A largely helical surface that mixes acidic and basic side chains with small hydrophobic patches poses a chemical problem: a binder must cover the nonpolar parts without leaving polar groups buried and unpaired. Here that surface belongs to a RidA family protein, and the binder is an antibody Fv. All structures are computed, so every effect on binding is a prediction rather than a measurement.

Target sequence: MRFARLWILGSFVAGTLALAQNGAAARPDVQFKNSSDISSPAGYSHAVVVNSGKIVFLSGQVGLDKHGEMVGKDDFHAQVAQVFANLRSALSAAGATPSDLVKLNYYIVGLNHDKLVAIRDVRDQMINKEHPPASTLAGVQTLFREDALIEVEAVAVIP

Starting design: VH: EVQLVQSGAEVKKPGSSVKVSCKASGGTFSRGLYSWVRQAPGQGLEWMGGIFPIFELINYAQKFQGRVTITADESTSTAYMELSSLRSEDTAVYYCAREDGFRSSGPSWGQGTLVTVSS VL: NFMLTQPHSVSESPGKTVTISCTRSSGRIDDEYVYWYQQRPGSAPTTVIYRFNKRPSGVPDRFSGSIDSSSNSASLTISGLKTEDEADYYCQSYDYSTGSYVFGGGTKLTVL

A model of the two together, with the target as the first chain:
């Protein structure tokens, strides 16, 4: 099977992306699975099965810009936005895109409902809603910097 | 303080296309979520779609899927919305709006572009 | 897949307080941000509330936004009404299931 690369990401187009051939590389065989025996997932998959491809481990990102300055020191939503921009840059360095994500782990200082809303708002601008990654989200007491309010690590799979 | 300036009013025939521009000044262009919203005469606001350049995200409302194309040109700091196969019911004021994804400032709105579709 | 229902019109006297409701038909009102826009006749909309309850710079503090989980609704409250507040008001939220932004039908505020 031969695939072409597509550069369309978003809630409406993720499930309708056309596959296009780009060179001889085969697309990885990745399946997103949910069970009807547990509560319906919101914004994640119960399981992601990876049958082929290269595994990309992405280090946890915090809201630091390229100069090492915290973006949104008192603004959780801005830190989330910077974290996801950093994840996108790390994916690009590995030759991956956000559609290649299979797992996300979130670590949140002082987790509450308002922070969940902020995370969903930013995540939905990047993550494939038709086939969302498996996810874990947990509150923590502190992160490696006291001004960091969120850290996100990820796994992707590419050809 | 991002300012949005839209292209001028247009009169179009049924079956043609229109492309409306939205030039942003101030802020970092790619860090904005740009939305297109229209308002037919005497009617409410209707979301058409949006683009978030830093995340390479483009979304369209189902109603306009297949007729609308939204793009962004970072070199000119301009977002575009093109609507094809125009009908008389597409007569409306077309607005762009921008929310900064990295700052807490709320959406800014353009002045609107009147598009009249008539024979 | 939901609707945001607003009253068609509300009216109140200068100096008084008005509350405009925005009721979500399915899913939880507090799971996705709610925005409020003001539109004076012949003008573009302007943002008066973003992300549930925040005011943009330049919006007076007599404008406030709130959420009521029990009625599954958002509210825009305008205290100390002025004649300049006479406008149409729209709420907006996000529909995760379709990836669409949804506007309420709008409320015409008359200041008598």
């Amino acid at each position: 099977m031969r695939f072409a690369r597509l550069w369309i990401l978003g809630s409406f187009v993720a499930g309708t992306l056309a596959l296009a051939q780009n060179g001889a590389a085969a697309r990885p065989d990745v399946q997103f699975k949910n069970s009807s025996d547990i509560s319906s997932p919101a914004g994640y998959s119960h399981a992601v099965v990876v049958n082929s491809g290269k595994i990309v481990f992405l280090s946890g990102q915090v809201g630091l810009d390229k100069h090492g300055e915290m973006v949104g020191k008192d603004d959780f939503h801005a830190q989330v936005a910077q974290v996801f921009a950093n994840l996108r840059s790390a994916l690009s360095a590995a030759g991956a895109t956000p559609s290649d994500l299979v797992k996300l782990n979130y670590y949140i200082v002082g987790l509450n409902h308002d922070k969940l809303v902020a995370i969903r708002d930013v995540r939905d601008q990047m993550i494939n809603k038709e086939h969302p990654p498996a996810s874990t989200l947990a509150g923590v007491q502190t992160l490696f910097r006291e001004d960091a309010l969120i850290e996100v690590e990820a796994v992707a799979v590419i050809p | 303080e991002v300012q949005l300036v839209q292209s001028g009013a247009e009169v179009k025939k049924p079956g043609s296309s229109v492309k409306v521009s939205c030039k942003a000044s101030g802020g970092t262009f790619s860090r904005g979520l740009y939305s297109w919203v229209r308002q037919a005469p005497g009617q409410g606001l209707e979301w058409m779609g949006g683009i978030f350049p830093i995340f390479e995200l483009i979304n369209y409302a189902q109603k306009f899927q297949g007729r609308v194309t939204i793009t962004a040109d970072e070199s000119t700091s301009t977002a575009y919305m093109e609507l094809s196969s125009l009908r008389s019911e597409d007569t409306a004021v077309y607005y762009c709006a921008r929310e900064d994804g990295f700052r807490s400032s709320g959406p800014s709105w353009g002045q609107g572009t009147l598009v009249t579709v008539s024979s | 897949n939901f609707m945001l229902t607003q009253p068609h019109s509300v009216s109140e006297s200068p100096g008084k307080t008005v509350t405009i409701s925005c009721t979500r038909s399915s899913g939880r009102i507090d799971d996705e941000y709610v925005y409020w826009y003001q539109q004076r006749p012949g003008s573009a909309p302007t943002t008066v509330i973003y992300r549930f309850n925040k005011r943009p710079s330049g919006v007076p503090d007599r404008f406030s936004g709130s959420i009521d989980s029990s009625s599954n609704s958002a509210s825009l409250t305008i205290s100390g009404l002025k004649t300049e507040d006479e406008a149409d008001y729209y709420c907006q939220s996000y529909d995760y299931s379709t990836g669409s932004y949804v506007f309420g039908g709008g409320t015409k505020l008359t200041v008598l």

The prefixes H: and L: mark the antibody's heavy and light chains, and residues without a prefix belong to the target. Numbering runs sequentially along each chain and follows no antibody scheme. Each variant is made from the best design so far, and its mutation is carried forward only if it improves on that design.

Q: True or false: the L:Y33D variant is predicted to outperform the starting design in binding the target.

A: False, it is predicted to underperform by a wide margin. In CDR-L1, L:Tyr33 rests against His77, Val117 and Asp121. Aspartate removes the ring and would put a negative charge near Asp121. The variant has no reliably modelled pose, so blaming the loss of tyrosine's fit is an inference.

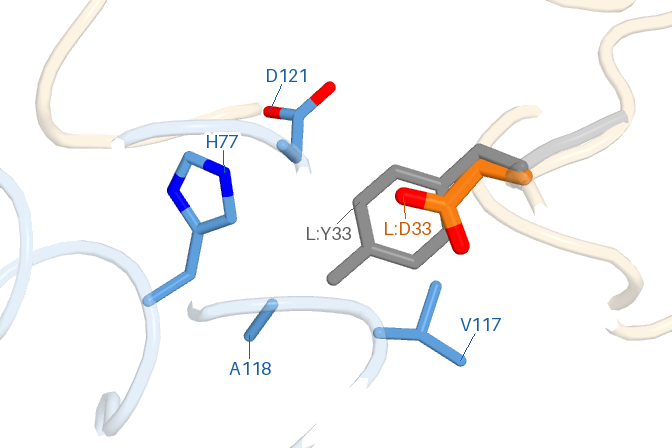
L:Y33D laid onto the earlier pose near His77, Val117 and Asp121, with the old side chain gray, the new one orange and target residues blue. In every panel, a dashed line is a polar contact in that particular model; the text goes by what most predictions agree on, which may be fewer bonds.

Q: Hypothetically, would L:G99N make this antibody worse at binding the target or better?

A: Neither, by prediction. L:Gly99 in CDR-L3 has no consistent contact with the target, whereas asparagine touches Lys129 and hydrogen-bonds to it. The pose shifts and L:Arg51 loses its hydrogen bond to His77, so gain and loss may cancel.

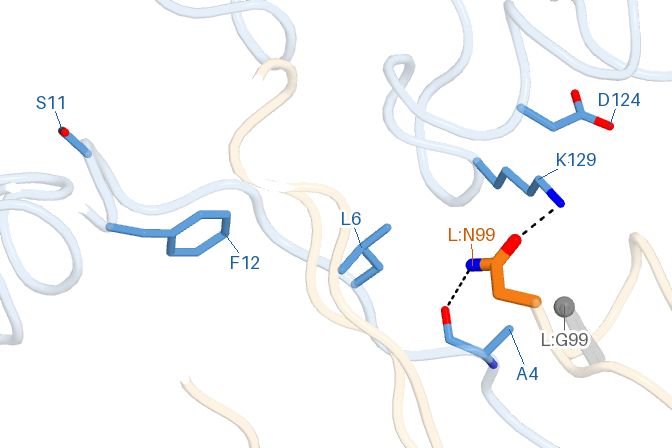
L:G99N with target residues including Asp124 and Lys129.

Q: Should L:Y33F be considered a predicted gain-of-binding variant?

A: No, it shows a large computed loss. Phenylalanine keeps the ring that meets His77, Val117 and Asp121 and lacks only the hydroxyl, yet no dependable pose emerges. Together with the aspartate result, this suggests that the whole tyrosine matters, although its contacts reveal no hydrogen bond to explain why.

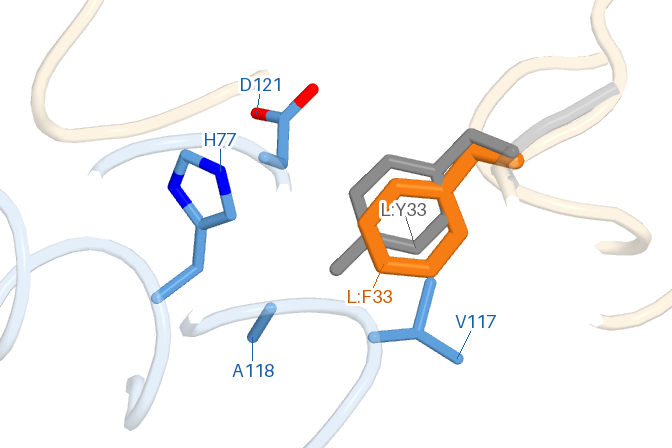
L:Y33F laid onto the earlier pose beside His77, Val117, Ala118 and Asp121.

Q: Pick the word for the H:F55L variant's expected binding: stronger or weaker?

A: Far weaker, as modelled. H:Phe55 in CDR-H2 sits on a mostly hydrophobic patch formed by Phe84, Ala85, Gln125 and Met126. With leucine, the antibody cannot be placed with confidence. Leucine is also nonpolar, so the patch probably needs the breadth and flat face of a ring.

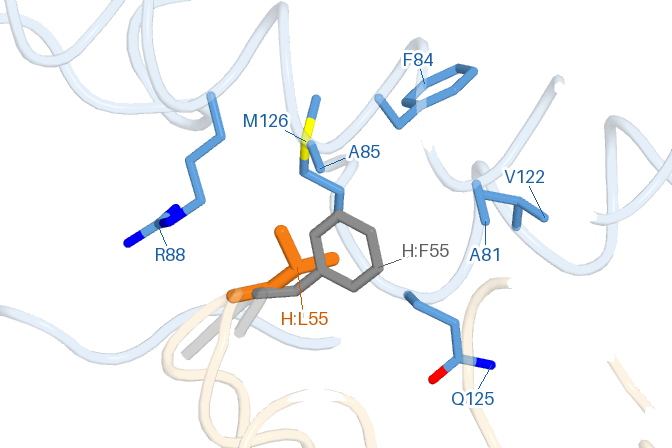
H:F55L laid onto the earlier pose near Phe84, Ala85, Gln125 and Met126.

Q: Is the H:F52H variant a stronger predicted binder than the best design so far?

A: No, it is predicted to be equivalent. Both rings lean on Gln125 from CDR-H2, but the pose shifts. H:Phe55 reaches Arg88, and the backbones of H:Gly101 and H:Phe102 hydrogen-bond to Gln125 and His77, respectively. Meanwhile H:Phe55 and H:Phe102 leave Ala85, and H:Glu56 stops lying against Arg88. The exchange appears roughly even.

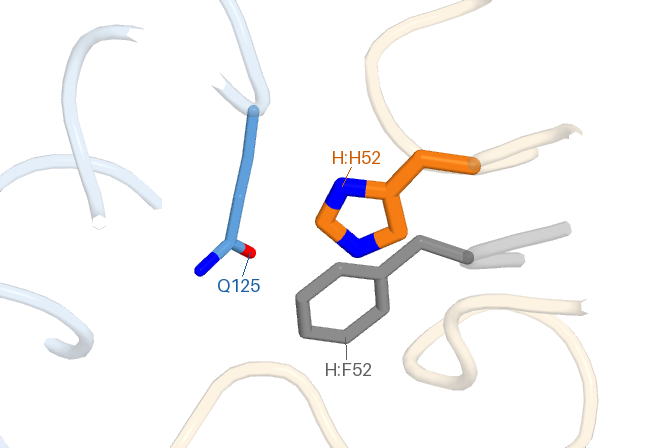
H:F52H beside the target's Gln125.

Q: True or false: the H:L57T variant would be expected to outperform the best design so far.

A: True, its predicted binding improves, and the mutation is carried forward. H:Leu57 in CDR-H2 simply rests on Gln125. The smaller, polar threonine keeps that contact, touches Met126 and hydrogen-bonds to the Gln125 backbone, which plausibly helps. As the pose shifts, H:Phe55 reaches Val122, while H:Glu56 loses its packing against Arg88 and L:Arg51 its hydrogen bond to His77.

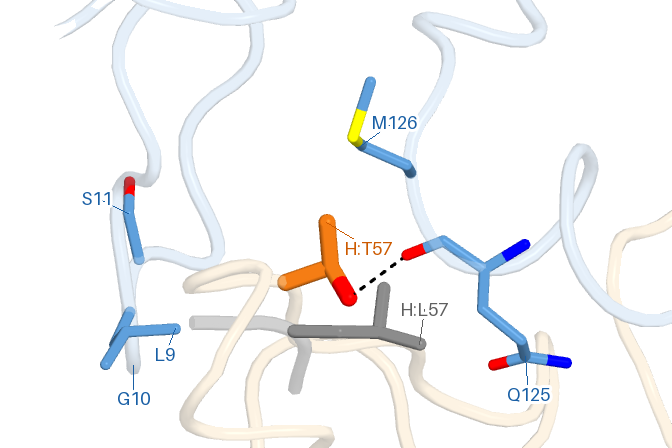
H:L57T with target residues including Gln125 and Met126.

Q: Hypothetically, would L:E32I worsen binding or improve it?

A: It worsens predicted binding. In the starting design, L:Glu32 of CDR-L1 lies near the similarly charged Asp124. Isoleucine removes that charge and contacts Arg120, but the pose moves. L:Asp31 loses packing against Arg120, L:Tyr96 loses packing against Gly43, and L:Tyr101 loses a hydrogen bond to Gln125. Isoleucine's branching close to the backbone may fit this loop poorly.

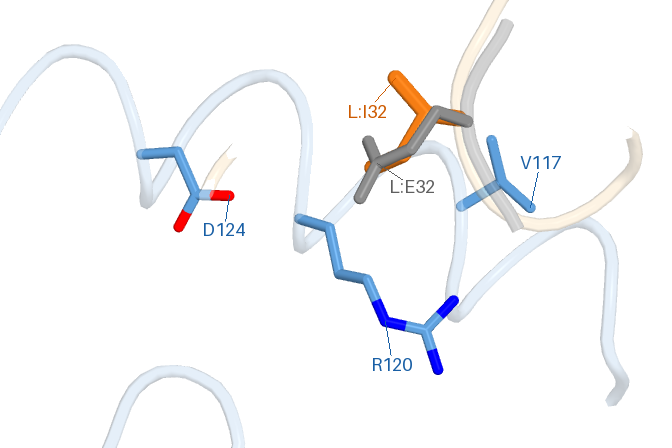
L:E32I near Val117, Arg120 and Asp124.

Q: Should H:T57H count as a gain-of-binding mutation in the model?

A: Yes, it gains predicted binding, and histidine is carried forward. It keeps both the contact with Gln125 and the hydrogen bond to that residue's backbone, though it leaves Met126. H:Glu56 settles against Arg88 again, and L:Tyr33 reaches Ala118. Lost are the packing of H:Phe55 on Val122 and of L:Tyr96 on Gly43, along with the L:Tyr101 bond to Gln125. A polar side chain seems to suit this position, but these mixed changes do not explain histidine's advantage over threonine.

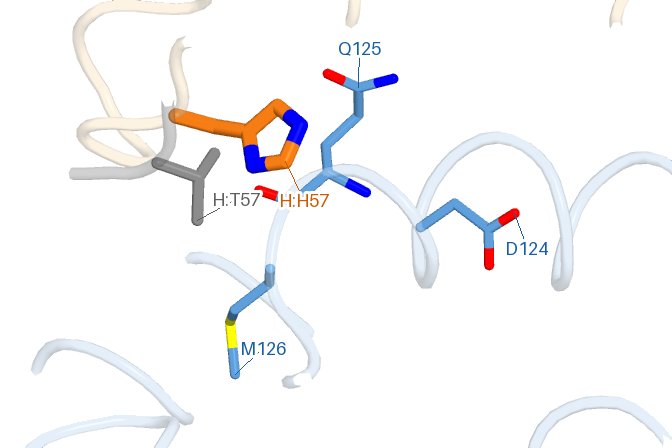
H:T57H beside Asp124, Gln125 and Met126.

Q: Which word fits the L:Y96S variant's predicted binding: stronger or weaker?

A: Neither; it is computed to be about equal. L:Tyr96 in CDR-L3 lies against Asp124 and Lys129 and hydrogen-bonds to the Gly43 backbone. Serine, in a shifted pose, instead bonds to Lys129 through its own backbone. Despite its contacts, this ring appears dispensable.

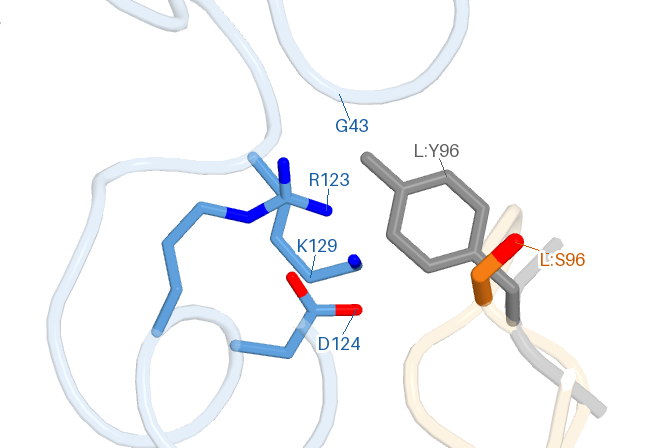
L:Y96S with Gly43, Arg123, Asp124 and Lys129.

Q: Is the H:G101Y variant expected to bind more strongly than the best design so far?

A: Yes, it is predicted to be stronger, and the mutation is kept. H:Gly101 in CDR-H3 only grazes His77, Ala78 and Ala81. Tyrosine fits against His77, Asp121, Val122 and Gln125, hydrogen-bonds to Asp121, and bonds to His77 through its own backbone. It likely fills unused space while giving a target carboxylate a polar partner.

Elsewhere, H:Leu33 meets Gln125, H:Phe102 meets Val71, and H:Ser104 hydrogen-bonds to Asp75. These gains apparently outweigh the hydrogen bonds lost from H:Arg31 to Gln82 and from H:His57 to the Gln125 backbone.

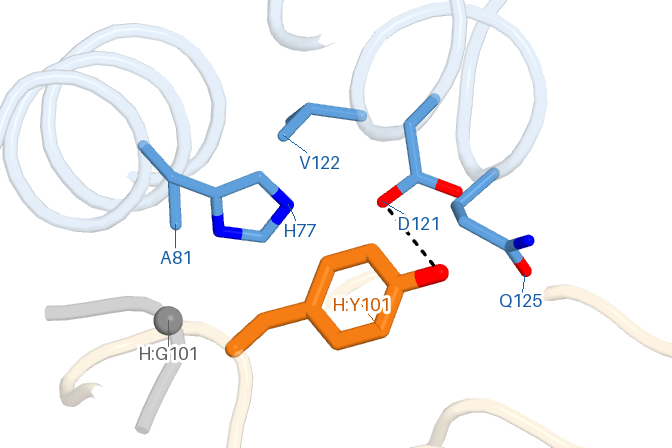
H:G101Y among His77, Ala81, Asp121, Val122 and Gln125.

Q: True or false: the L:Y94T variant would beat the best design so far in computed binding.

A: False, the two are predicted to tie. L:Tyr94 in CDR-L3 touches Asp124 and hydrogen-bonds to it, while the shorter threonine makes no lasting contact. L:Tyr96 also leaves Asp124, but H:His57 gains a hydrogen bond to Gln125. Either that compensates or the Asp124 contacts contribute little.

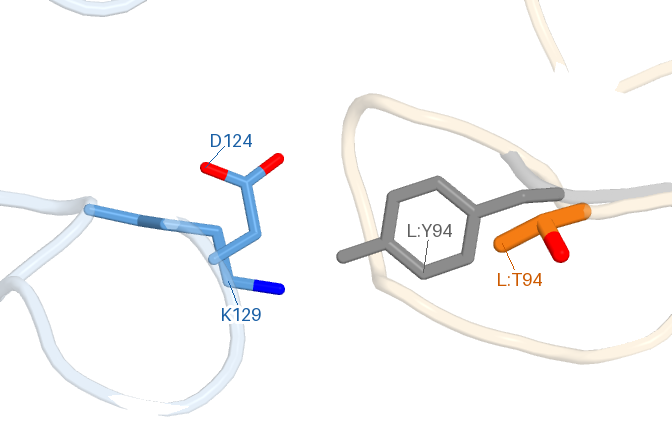
L:Y94T near Asp124 and Lys129.

Q: Hypothetically, would H:E56D make this a worse binder or a better one?

A: Neither better nor worse in the prediction. H:Glu56 in CDR-H2 lies along Arg88 and forms a salt bridge with it. The shorter aspartate keeps only the bridge, suggesting that side-chain length matters little here. Elsewhere, L:Asp31 gains packing against Arg120, and L:Tyr94 loses its hydrogen bond to Asp124.

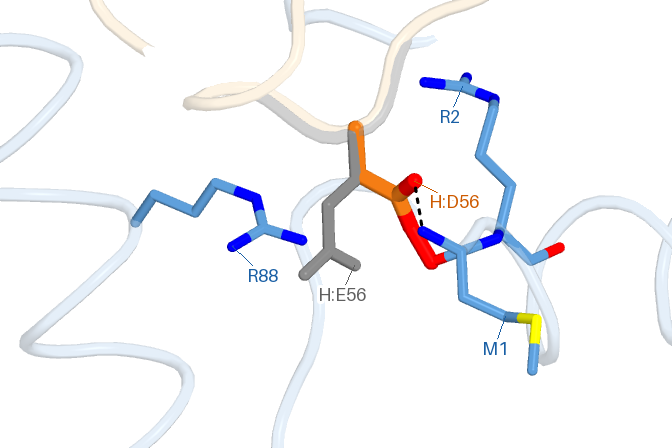
H:E56D with Arg88, Met1 and Arg2 of the target.

Q: Should L:F52Y be considered a gain-of-binding variant, as modelled?

A: No, its predicted effect is neutral. L:Phe52 in CDR-L2 rests on Val117, which tyrosine only brushes, and the L:Tyr94 hydrogen bond to Asp124 disappears. The added hydroxyl finds no target partner, which may be why it brings no benefit.

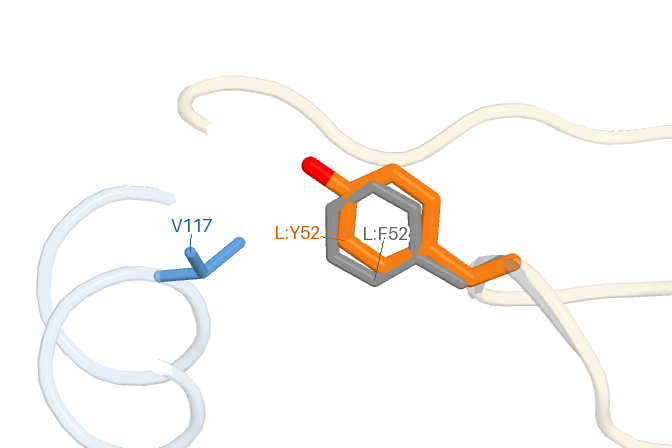
L:F52Y beside the target's Val117.

Q: Pick the word for the L:E32W variant's computed binding: stronger or weaker?

A: Neither; the prediction is about equal. In the best design so far, L:Glu32 only skims Val117 and Arg120. Tryptophan spreads over Arg120 and Asp124, but covering these charged residues seems to add little. Its acceptance argues against bulk or lost charge as the cause of the isoleucine result.

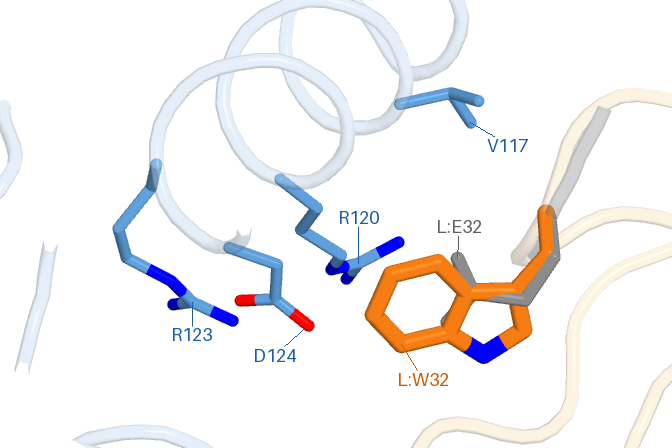
L:E32W with Val117, Arg120, Arg123 and Asp124.

Q: Is the L:D31W variant a stronger modelled binder than the best design so far?

A: No, it is computed to be equivalent. L:Asp31 in CDR-L1 holds Arg120 through a salt bridge and a backbone hydrogen bond. Tryptophan instead lies across His113, Leu116, Val117 and Arg120, while L:Asp30 gains packing against His113. Broader surface contact may just repay the lost polar bonds.

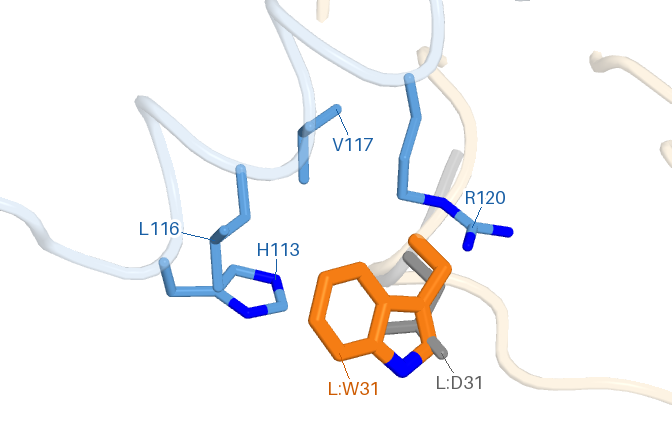
L:D31W near His113, Leu116, Val117 and Arg120.

Q: True or false: the L:E32A variant is predicted to outperform the best design so far.

A: False, a tie is predicted. Glutamate's faint contacts with Val117 and Arg120 shrink to a faint one with Val117. H:His57 gains a hydrogen bond to Lys129, L:Asp30 settles against His113, and L:Tyr96 trades its backbone bond to Lys129 for a bond to the Asp121 backbone. With alanine and tryptophan both tolerated, the glutamate probably contributes little.

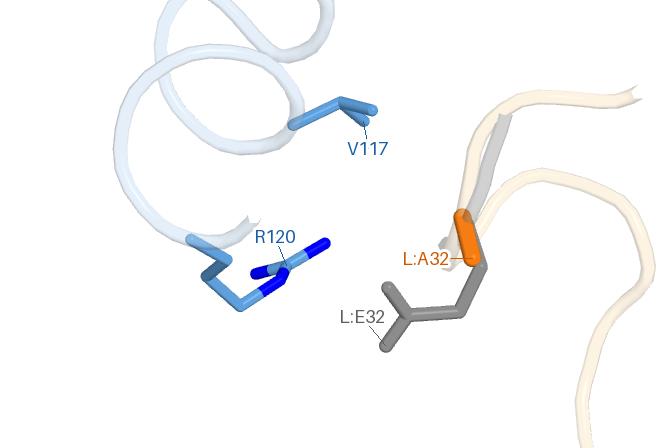
L:E32A beside Val117 and Arg120.

The best design overall is H:L57H+H:G101Y, with the histidine reached by way of threonine. It is predicted to bind far better than the starting design, and its interface is modelled with confidence.

Final design: VH: EVQLVQSGAEVKKPGSSVKVSCKASGGTFSRGLYSWVRQAPGQGLEWMGGIFPIFEHINYAQKFQGRVTITADESTSTAYMELSSLRSEDTAVYYCAREDYFRSSGPSWGQGTLVTVSS VL: NFMLTQPHSVSESPGKTVTISCTRSSGRIDDEYVYWYQQRPGSAPTTVIYRFNKRPSGVPDRFSGSIDSSSNSASLTISGLKTEDEADYYCQSYDYSTGSYVFGGGTKLTVL

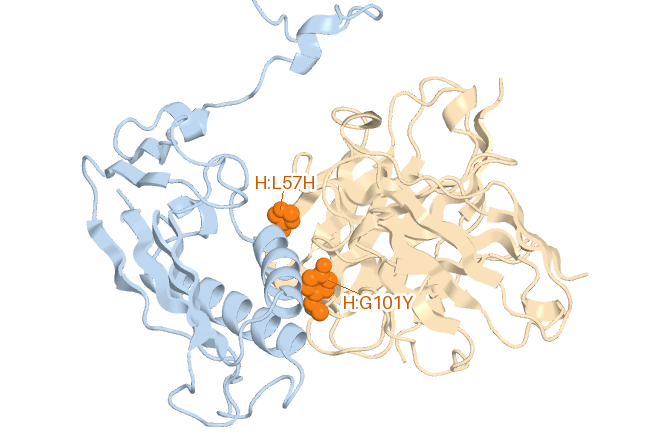
The whole final complex, with the target pale blue, the antibody pale orange and side chains that differ from the start as orange spheres.

The predictions favor aromatic anchors on this target's helices: H:Phe55 on the Phe84, Ala85 and Met126 patch, L:Tyr33 across His77, Val117 and Asp121, and H:Tyr101 between His77 and Gln125, hydrogen-bonded to Asp121. At H:57, beside Gln125, they prefer a polar side chain, with histidine ahead of threonine and threonine ahead of leucine. Either acidic residue serves at H:56 opposite Arg88.

The single substitutions tried at H:52, L:31, L:52, L:94, L:96 and L:99 leave predicted binding about level, so added contact alone is no assurance of a gain. L:32 accepts small or large residues, but isoleucine is best avoided. Above all, the predictions favor leaving H:Phe55 and L:Tyr33 intact, since even the conservative changes to leucine and phenylalanine, respectively, carry a large computed cost.